Substitutions in a nanobody against a Nonomuraea DUF7660 protein

The target was a DUF7660 domain-containing protein from Nonomuraea, possibly a single domain of it. Its site consisted of helices and adjoining loops, with aromatic side chains set among polar ones.

Target sequence: MNLYQQADQVVTRQDLARLIAAMAEAAESPESSNWENITLPQFLEALAAWTDGMDGYFRNQGMAEPEQPSWWLIAQMLTAATIYE

Starting nanobody (VHH): DVQLVESGGGLVQAGGSLRLSCAASGFTFIAGFMYWGRQAPGKGREWVSGILLNDGSTAYASSVKGRFTISRDNAKNTLYLQMNNLKPEDTALYYCVKVISFVLPLLYGGDEYSYWGQGTQVTVSS

Here is the predicted structure of the unmutated complex.
Amino acid sequence: MNLYQQADQVVTRQDLARLIAAMAEAAESPESSNWENITLPQFLEALAAWTDGMDGYFRNQGMAEPEQPSWWLIAQMLTAATIYE
Amino acid sequence: DVQLVESGGGLVQAGGSLRLSCAASGFTFIAGFMYWGRQAPGKGREWVSGILLNDGSTAYASSVKGRFTISRDNAKNTLYLQMNNLKPEDTALYYCVKVISFVLPLLYGGDEYSYWGQGTQVTVSS
Repeated sequence: MNLYQQADQVVTRQDLARLIAAMAEAAESPESSNWENITLPQFLEALAAWTDGMDGYFRNQGMAEPEQPSWWLIAQMLTAATIYE
Repeated sequence: DVQLVESGGGLVQAGGSLRLSCAASGFTFIAGFMYWGRQAPGKGREWVSGILLNDGSTAYASSVKGRFTISRDNAKNTLYLQMNNLKPEDTALYYCVKVISFVLPLLYGGDEYSYWGQGTQVTVSS
């Protein structure tokens, strides 16, 4: 199961912690990763941009943006930041 | 092994009602995004209604809002679509989808980031 499938299954804080640990390990092996954003500044910039604009992606899926953050939403934000530009 | 099996389709007169079921297996019905889509003969796929399993939030295409209701039974791992006041333009193959990755379609696109049911036919006669 890849990181993006794992993120979709995040329900608890512990699930999120396991995802983040797996992301940290994936970041140590950039040749085995399909990440677009491989430096800390690139990742944070992508995370900020996704967080600011993710409402558009929810609408494209036919969803209302969640009113409250959830562990699932945080998991989506973190994994999107690896590839979003 | 994720499997999605739709049922409940059939022939119904305009103004009638049907309830579709999507029996799911191979994943826990507590997280992720699922939706109903439909495809009319000779037309592209149309998104109908979706639900985020995490908190139960729902959304509907404007063409079905007020007539269709998406719901679920977590104990039975089953997604439902209650269709009321059916119209001939609702005639389509209805299918359910479990999204594997919410964000990967941004990069790669395509259906391989979701599991798809085979669909159940709904035919609405005038």

Residues are numbered sequentially along each chain, not by an antibody scheme. The target's helices supplied residues such as Tyr4, Asp8, Trp50, Tyr57, Phe58, Gln61, Trp72 and Ile83, while Val11, Gly62 and Met63 lay in loops. All structures and binding outcomes here were computed predictions, and none was measured in an experiment. Each candidate was made from the best design so far and compared with it.

The first candidate changed Leu106 to Ser in the binder's CDR3, where the leucine had rested against target Trp50 and Tyr57. Predicted binding was stronger, and the serine was kept. Ser106 only grazed target Asn60, but the pose shifted: binder Ile100 gained contact with target Tyr4 and a backbone hydrogen bond to Gln76, while binder Phe102 lost its backbone hydrogen bond to target Tyr57. The smaller side chain probably helped by letting the loop settle differently.

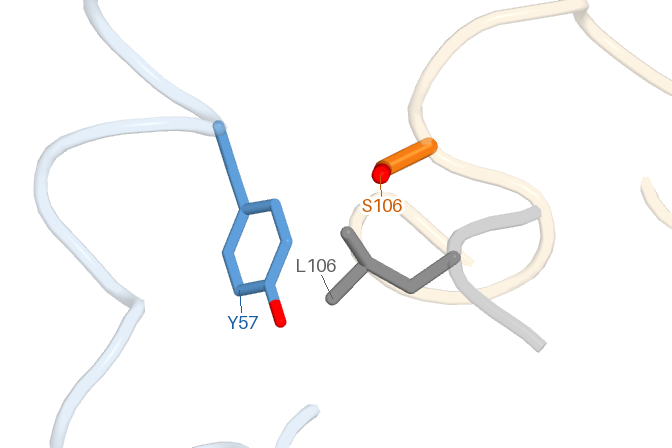
Leu106 to Ser near target Tyr57, with the old binder laid onto the new pose, the old side chain gray, the new one orange and the target blue. The close-ups each come from a single predicted structure, whose polar contacts are dashed; only those that persist from model to model count as bonds in the text.

In CDR2, the next candidate took Leu52 to Asn, replacing a side chain that lay against target Met63 and Trp72. It came out behind in the prediction. Asn52 made only faint contact with target Met63 and Pro66. Asparagine is close to leucine in size, so its polar amide was the likely problem beside a methionine and a tryptophan.

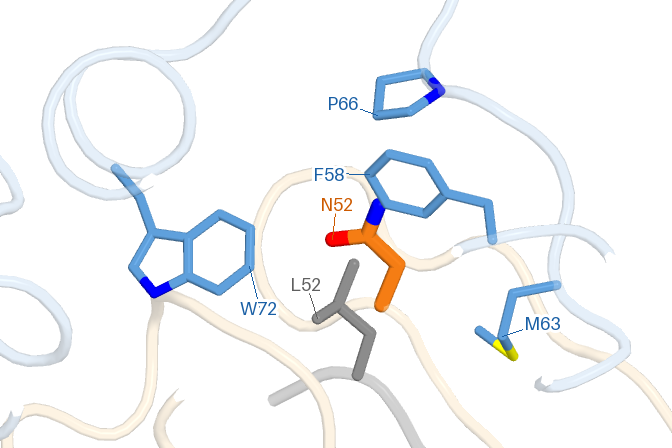
Leu52 to Asn, with target Phe58, Met63, Pro66 and Trp72.

Tyr113 to Asn replaced a CDR3 ring that leaned on target Tyr4. This substitution was predicted to weaken binding. Asn113 found no lasting partner, and binder Ile100 and Phe102 lost their backbone hydrogen bonds to target Gln76. The tyrosine may have both covered Tyr4 and braced the rest of the loop.

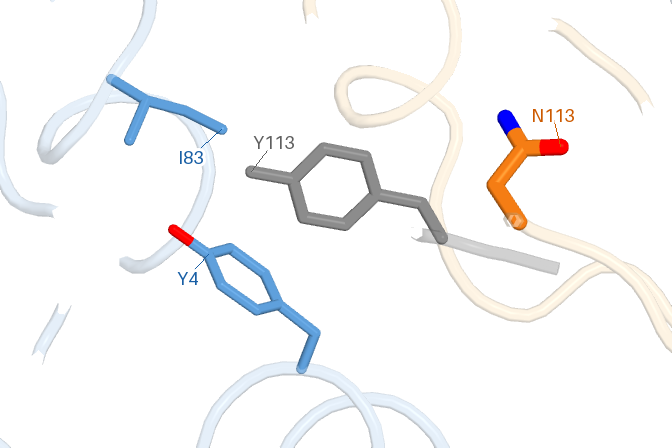
Tyr113 to Asn, with target Tyr4 and Ile83.

The following candidate changed Phe33 to Gln in CDR1, where the ring had touched target Gln61 and Met63. It was computed to be unfavorable. The binder could not be placed on the target with confidence, so there were no new contacts to interpret. Loss of a nonpolar partner for Met63 was a possible cause.

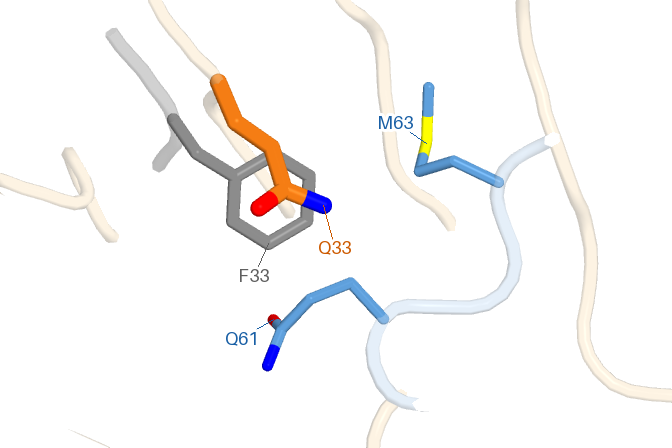
Phe33 to Gln, with target Gln61 and Met63.

Pro105 to Leu altered a CDR3 residue that had no consistent contact with the target. Predicted binding was much stronger, and this became the best design so far. Leu105 itself only brushed target Gln61. Elsewhere, binder Phe33 reached target Phe58 and Trp72, and framework Trp47 met target Gly62, although the backbone hydrogen bonds to target Gln76 were lost. The leucine's light contact hardly explained so large a gain. Removing proline's backbone constraint while adding nonpolar bulk may have seated the whole binder better.

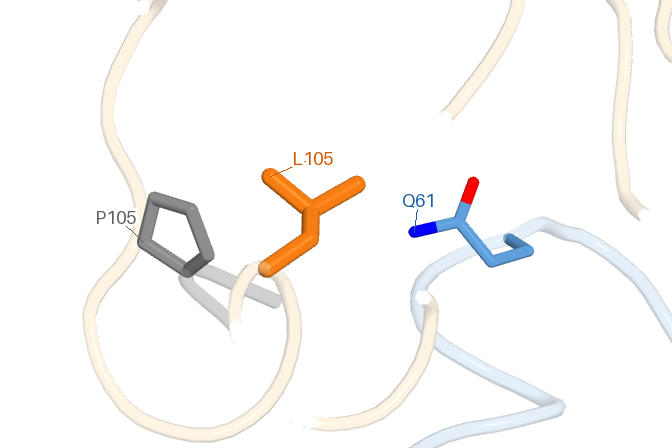
Pro105 to Leu near target Gln61, with the old binder laid onto the new pose.

Earlier in the same loop, Ser101 to Pro replaced a residue that sat against target Tyr4. The candidate came out far behind in the prediction. Pro101 touched target Asp8 instead, and although binder Val103 gained contacts, binder Phe102 came away from target Phe58 and Trp72. Proline restricts the backbone and lacks an amide hydrogen, so it probably bent the loop in a way that unseated the neighboring ring.

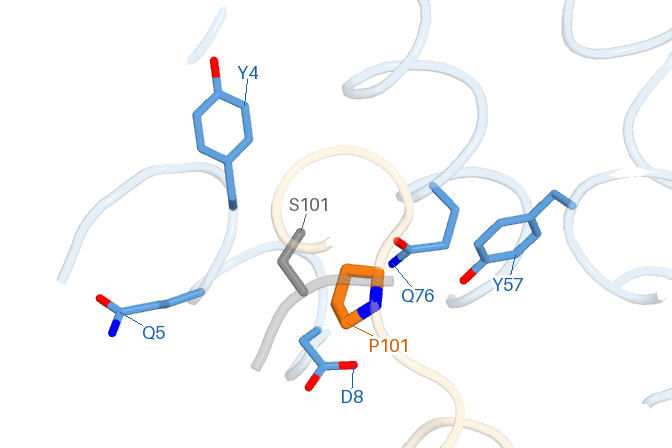
Ser101 to Pro, with target Tyr4, Gln5, Asp8, Tyr57 and Gln76.

Ala59 to Tyr enlarged a CDR2 residue that touched target Gly62. Predicted binding was about the same, and the alanine stayed. Tyr59 lay along target Met63 and Ala64, while binder Lys98 lost a salt bridge to target Asp8 and binder Phe102 lost contact with target Trp50. There seemed to be room for a ring, but gains and losses may have canceled.

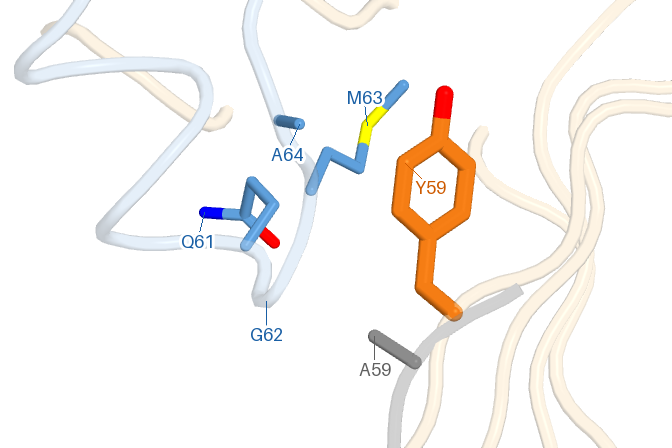
Ala59 to Tyr, with target Gln61, Gly62, Met63 and Ala64.

Next came Gly32 to Phe in CDR1, where the glycine had been just within reach of target Asp8 and Trp72. It was predicted to impair binding severely. Phe32 met target Gln9, but binder Phe33 parted from target Phe58, and binder Asn54 from target Trp72. The ring probably crowded a place where the backbone needed to approach the target closely.

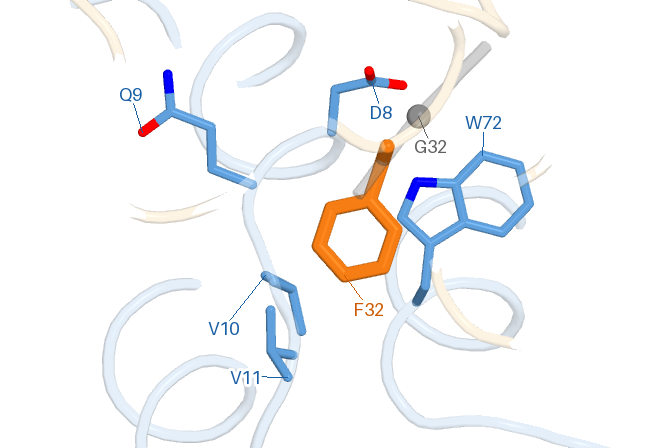
Gly32 to Phe, with target Asp8, Gln9, Val10, Val11 and Trp72.

Leu105 to Ala shortened the CDR3 side chain that brushed target Gln61. Predicted binding was weaker. Ala105 held no steady contact, though binder Trp47 gained a hydrogen bond to the backbone of target Gln61. Since alanine also lacks proline's constraint, the result suggested that leucine's larger nonpolar side chain contributed something of its own.

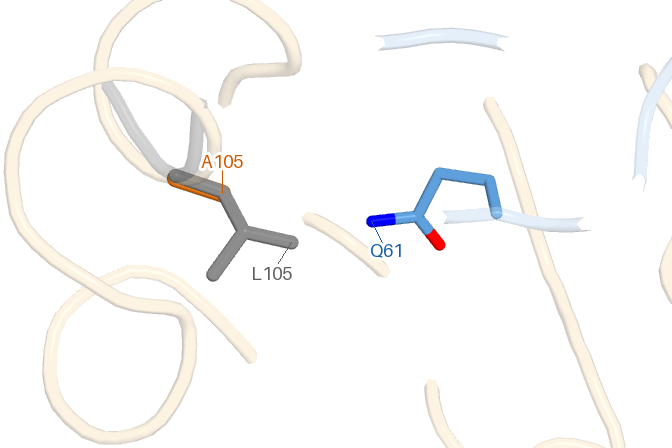
Leu105 to Ala, with target Gln61.

Phe33 to Lys put a charge in CDR1, in place of a ring that by then touched target Phe58, Gln61, Met63 and Trp72. The substitution was computed to be unfavorable. Lys33 stayed against Met63 and hydrogen-bonded to Gln61, which also gained a hydrogen bond from binder Ser106. Those bonds probably did not repay the cost of drawing a charged group out of water into largely nonpolar surroundings.

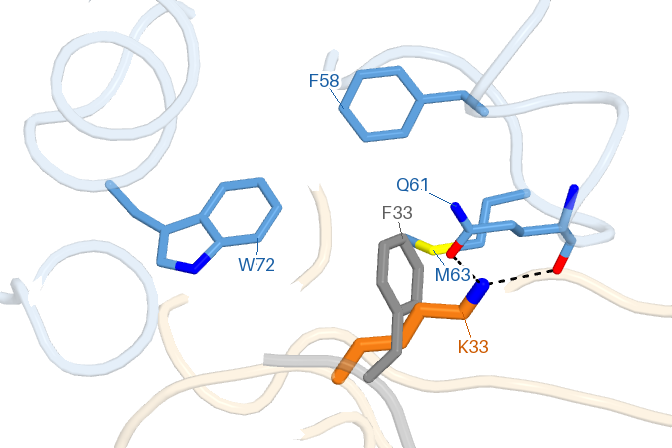
Phe33 to Lys, with target Phe58, Gln61, Met63 and Trp72.

Ser106 to Leu restored the starting CDR3 residue, at a stage when the serine lay against target Trp50 and Tyr57. This was predicted to weaken binding, so the serine remained. Leu106 touched those same residues plus target Phe58 and Gln61, but binder Phe33, Ile100 and Ser101 lost their contacts with target Phe58, Gln5 and Tyr4, respectively. In keeping with the first candidate, bulk here seemed to compromise the fit elsewhere.

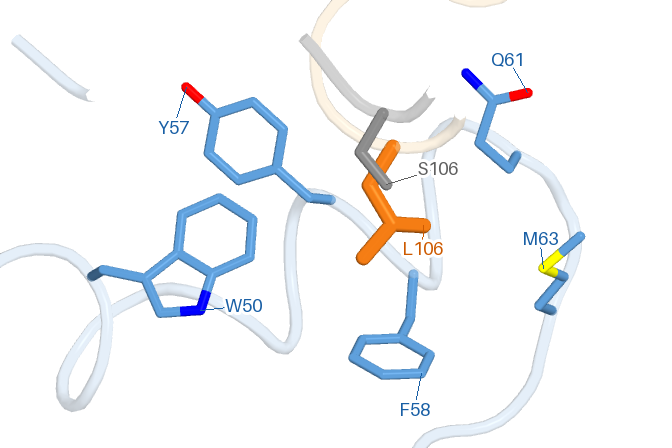
Ser106 to Leu, with target Trp50, Tyr57, Phe58, Gln61 and Met63.

Another CDR3 candidate changed Leu104 to Ile, at a position resting on target Tyr4. It came out behind in the prediction. Ile104 still touched Tyr4, yet binder Phe33 lost target Phe58 and Trp72, and binder Phe102 lost target Trp50. The local contact did not explain the result, but isoleucine branches nearer the backbone and may have altered the loop's shape.

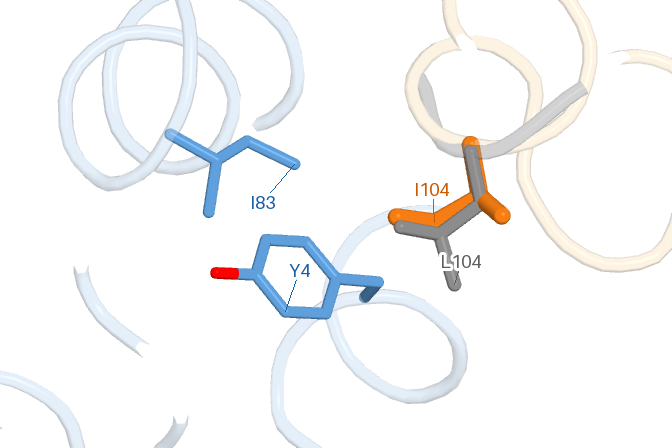
Leu104 to Ile, with target Tyr4 and Ile83.

Phe33 to Leu exchanged the CDR1 ring touching target Phe58, Gln61, Met63 and Trp72 for an aliphatic side chain. It was predicted to improve binding and was carried forward. Leu33 retained only Gln61 and Met63, while binder Ala59 gained contact with target Met63. Taken with the glutamine and lysine results, this suggested that the position needed nonpolar character, and that a smaller group let CDR2 fit better against the target's loop.

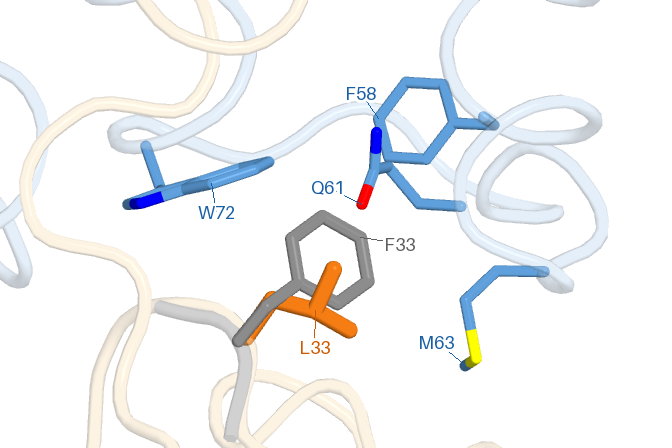
Phe33 to Leu, with target Phe58, Gln61, Met63 and Trp72.

Tyr108 to Phe removed the hydroxyl from a CDR3 ring lying on target Ile83. Predicted binding was essentially unchanged, and the tyrosine was retained. Phe108 made the same contact, so the hydroxyl apparently contributed little.

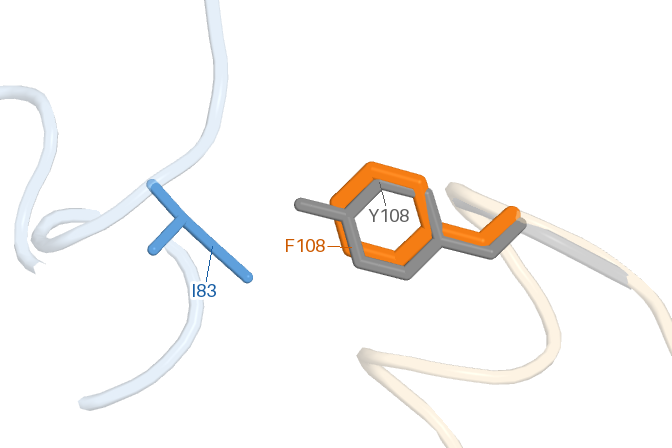
Tyr108 to Phe, with target Ile83.

In CDR1, Ile30 to Asp replaced a side chain that touched target Val11. The candidate came out about level in the prediction and was not adopted. Asp30 still touched Val11. The position was perhaps exposed enough for a carboxylate to stay hydrated.

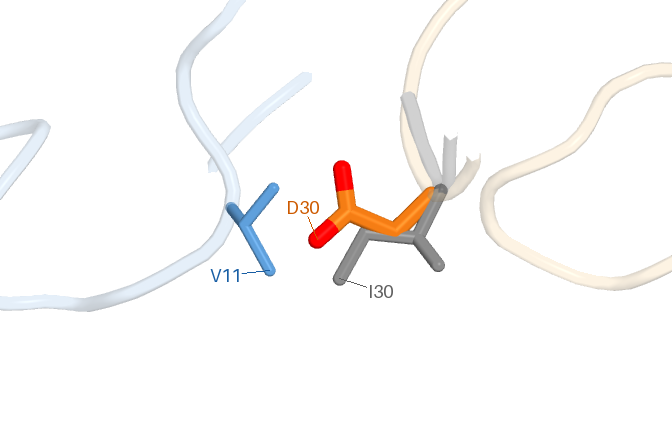
Ile30 to Asp, with target Val11.

Gly32 to Ile added a branched side chain where CDR1 skimmed target Asp8 and Trp72. Predicted binding was far weaker. Ile32 pressed against Trp72, but binder Leu52 and Asn54 lost that tryptophan, and binder Ala59 lost target Met63. Like phenylalanine, isoleucine seemed to make its own contact at the expense of its neighbors, either through crowding or by disturbing a backbone shape that glycine allowed.

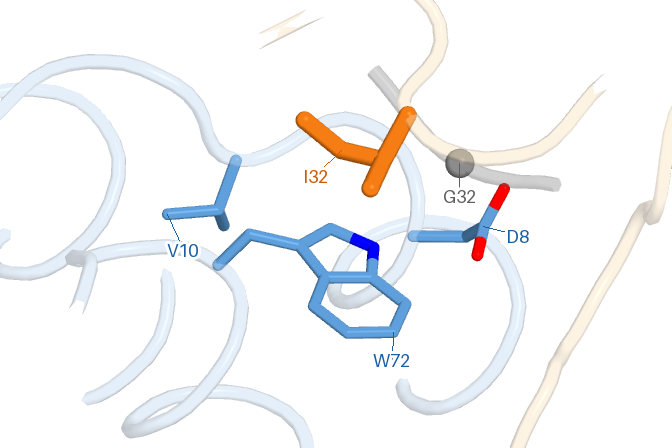
Gly32 to Ile, with target Asp8, Val10 and Trp72.

The best design overall combined Leu106 to Ser, Pro105 to Leu and Phe33 to Leu. Its predicted binding was far stronger than that of the starting nanobody, and its interface was modeled with confidence.

Final sequence: DVQLVESGGGLVQAGGSLRLSCAASGFTFIAGLMYWGRQAPGKGREWVSGILLNDGSTAYASSVKGRFTISRDNAKNTLYLQMNNLKPEDTALYYCVKVISFVLLSLYGGDEYSYWGQGTQVTVSS

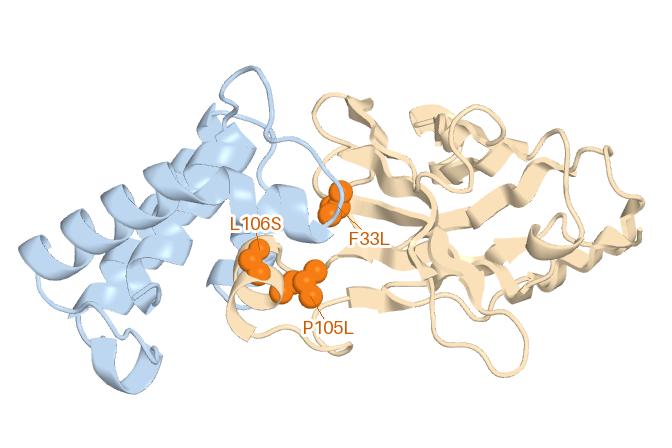
The whole final complex, with the target pale blue, the binder pale orange and the substituted side chains Leu33, Leu105 and Ser106 as orange spheres.

The predictions favored a binder whose CDR3 laid mostly nonpolar side chains across the target's helices. Binder Phe102 sat at the center, against target Trp50, Tyr57, Phe58, Gln61, Trp72 and Gln76, with binder Val103 and Leu107 extending the patch. Target Asp8 took a salt bridge from binder Lys98 and a backbone hydrogen bond from Phe102. None of these binder residues was substituted, so their importance was inferred from contacts alone.

Around that core, the predictions favored leucine at binder positions 104 and 105, a small serine at 106 and tyrosine over asparagine at 113. Near target Met63 and Trp72, they favored medium-sized nonpolar side chains, namely leucines, at binder positions 33 and 52, along with glycine at 32. Positions 30, 59 and 108 each tolerated the substitution tried there. The largest predicted penalties came from bulk at 32 and proline at 101, followed by polar or charged groups at 33, asparagine at 52 or 113, isoleucine at 104, alanine at 105 and leucine at 106. Throughout, a side chain's own contacts were a poor guide to predicted binding unless the fit of its neighbors was considered too.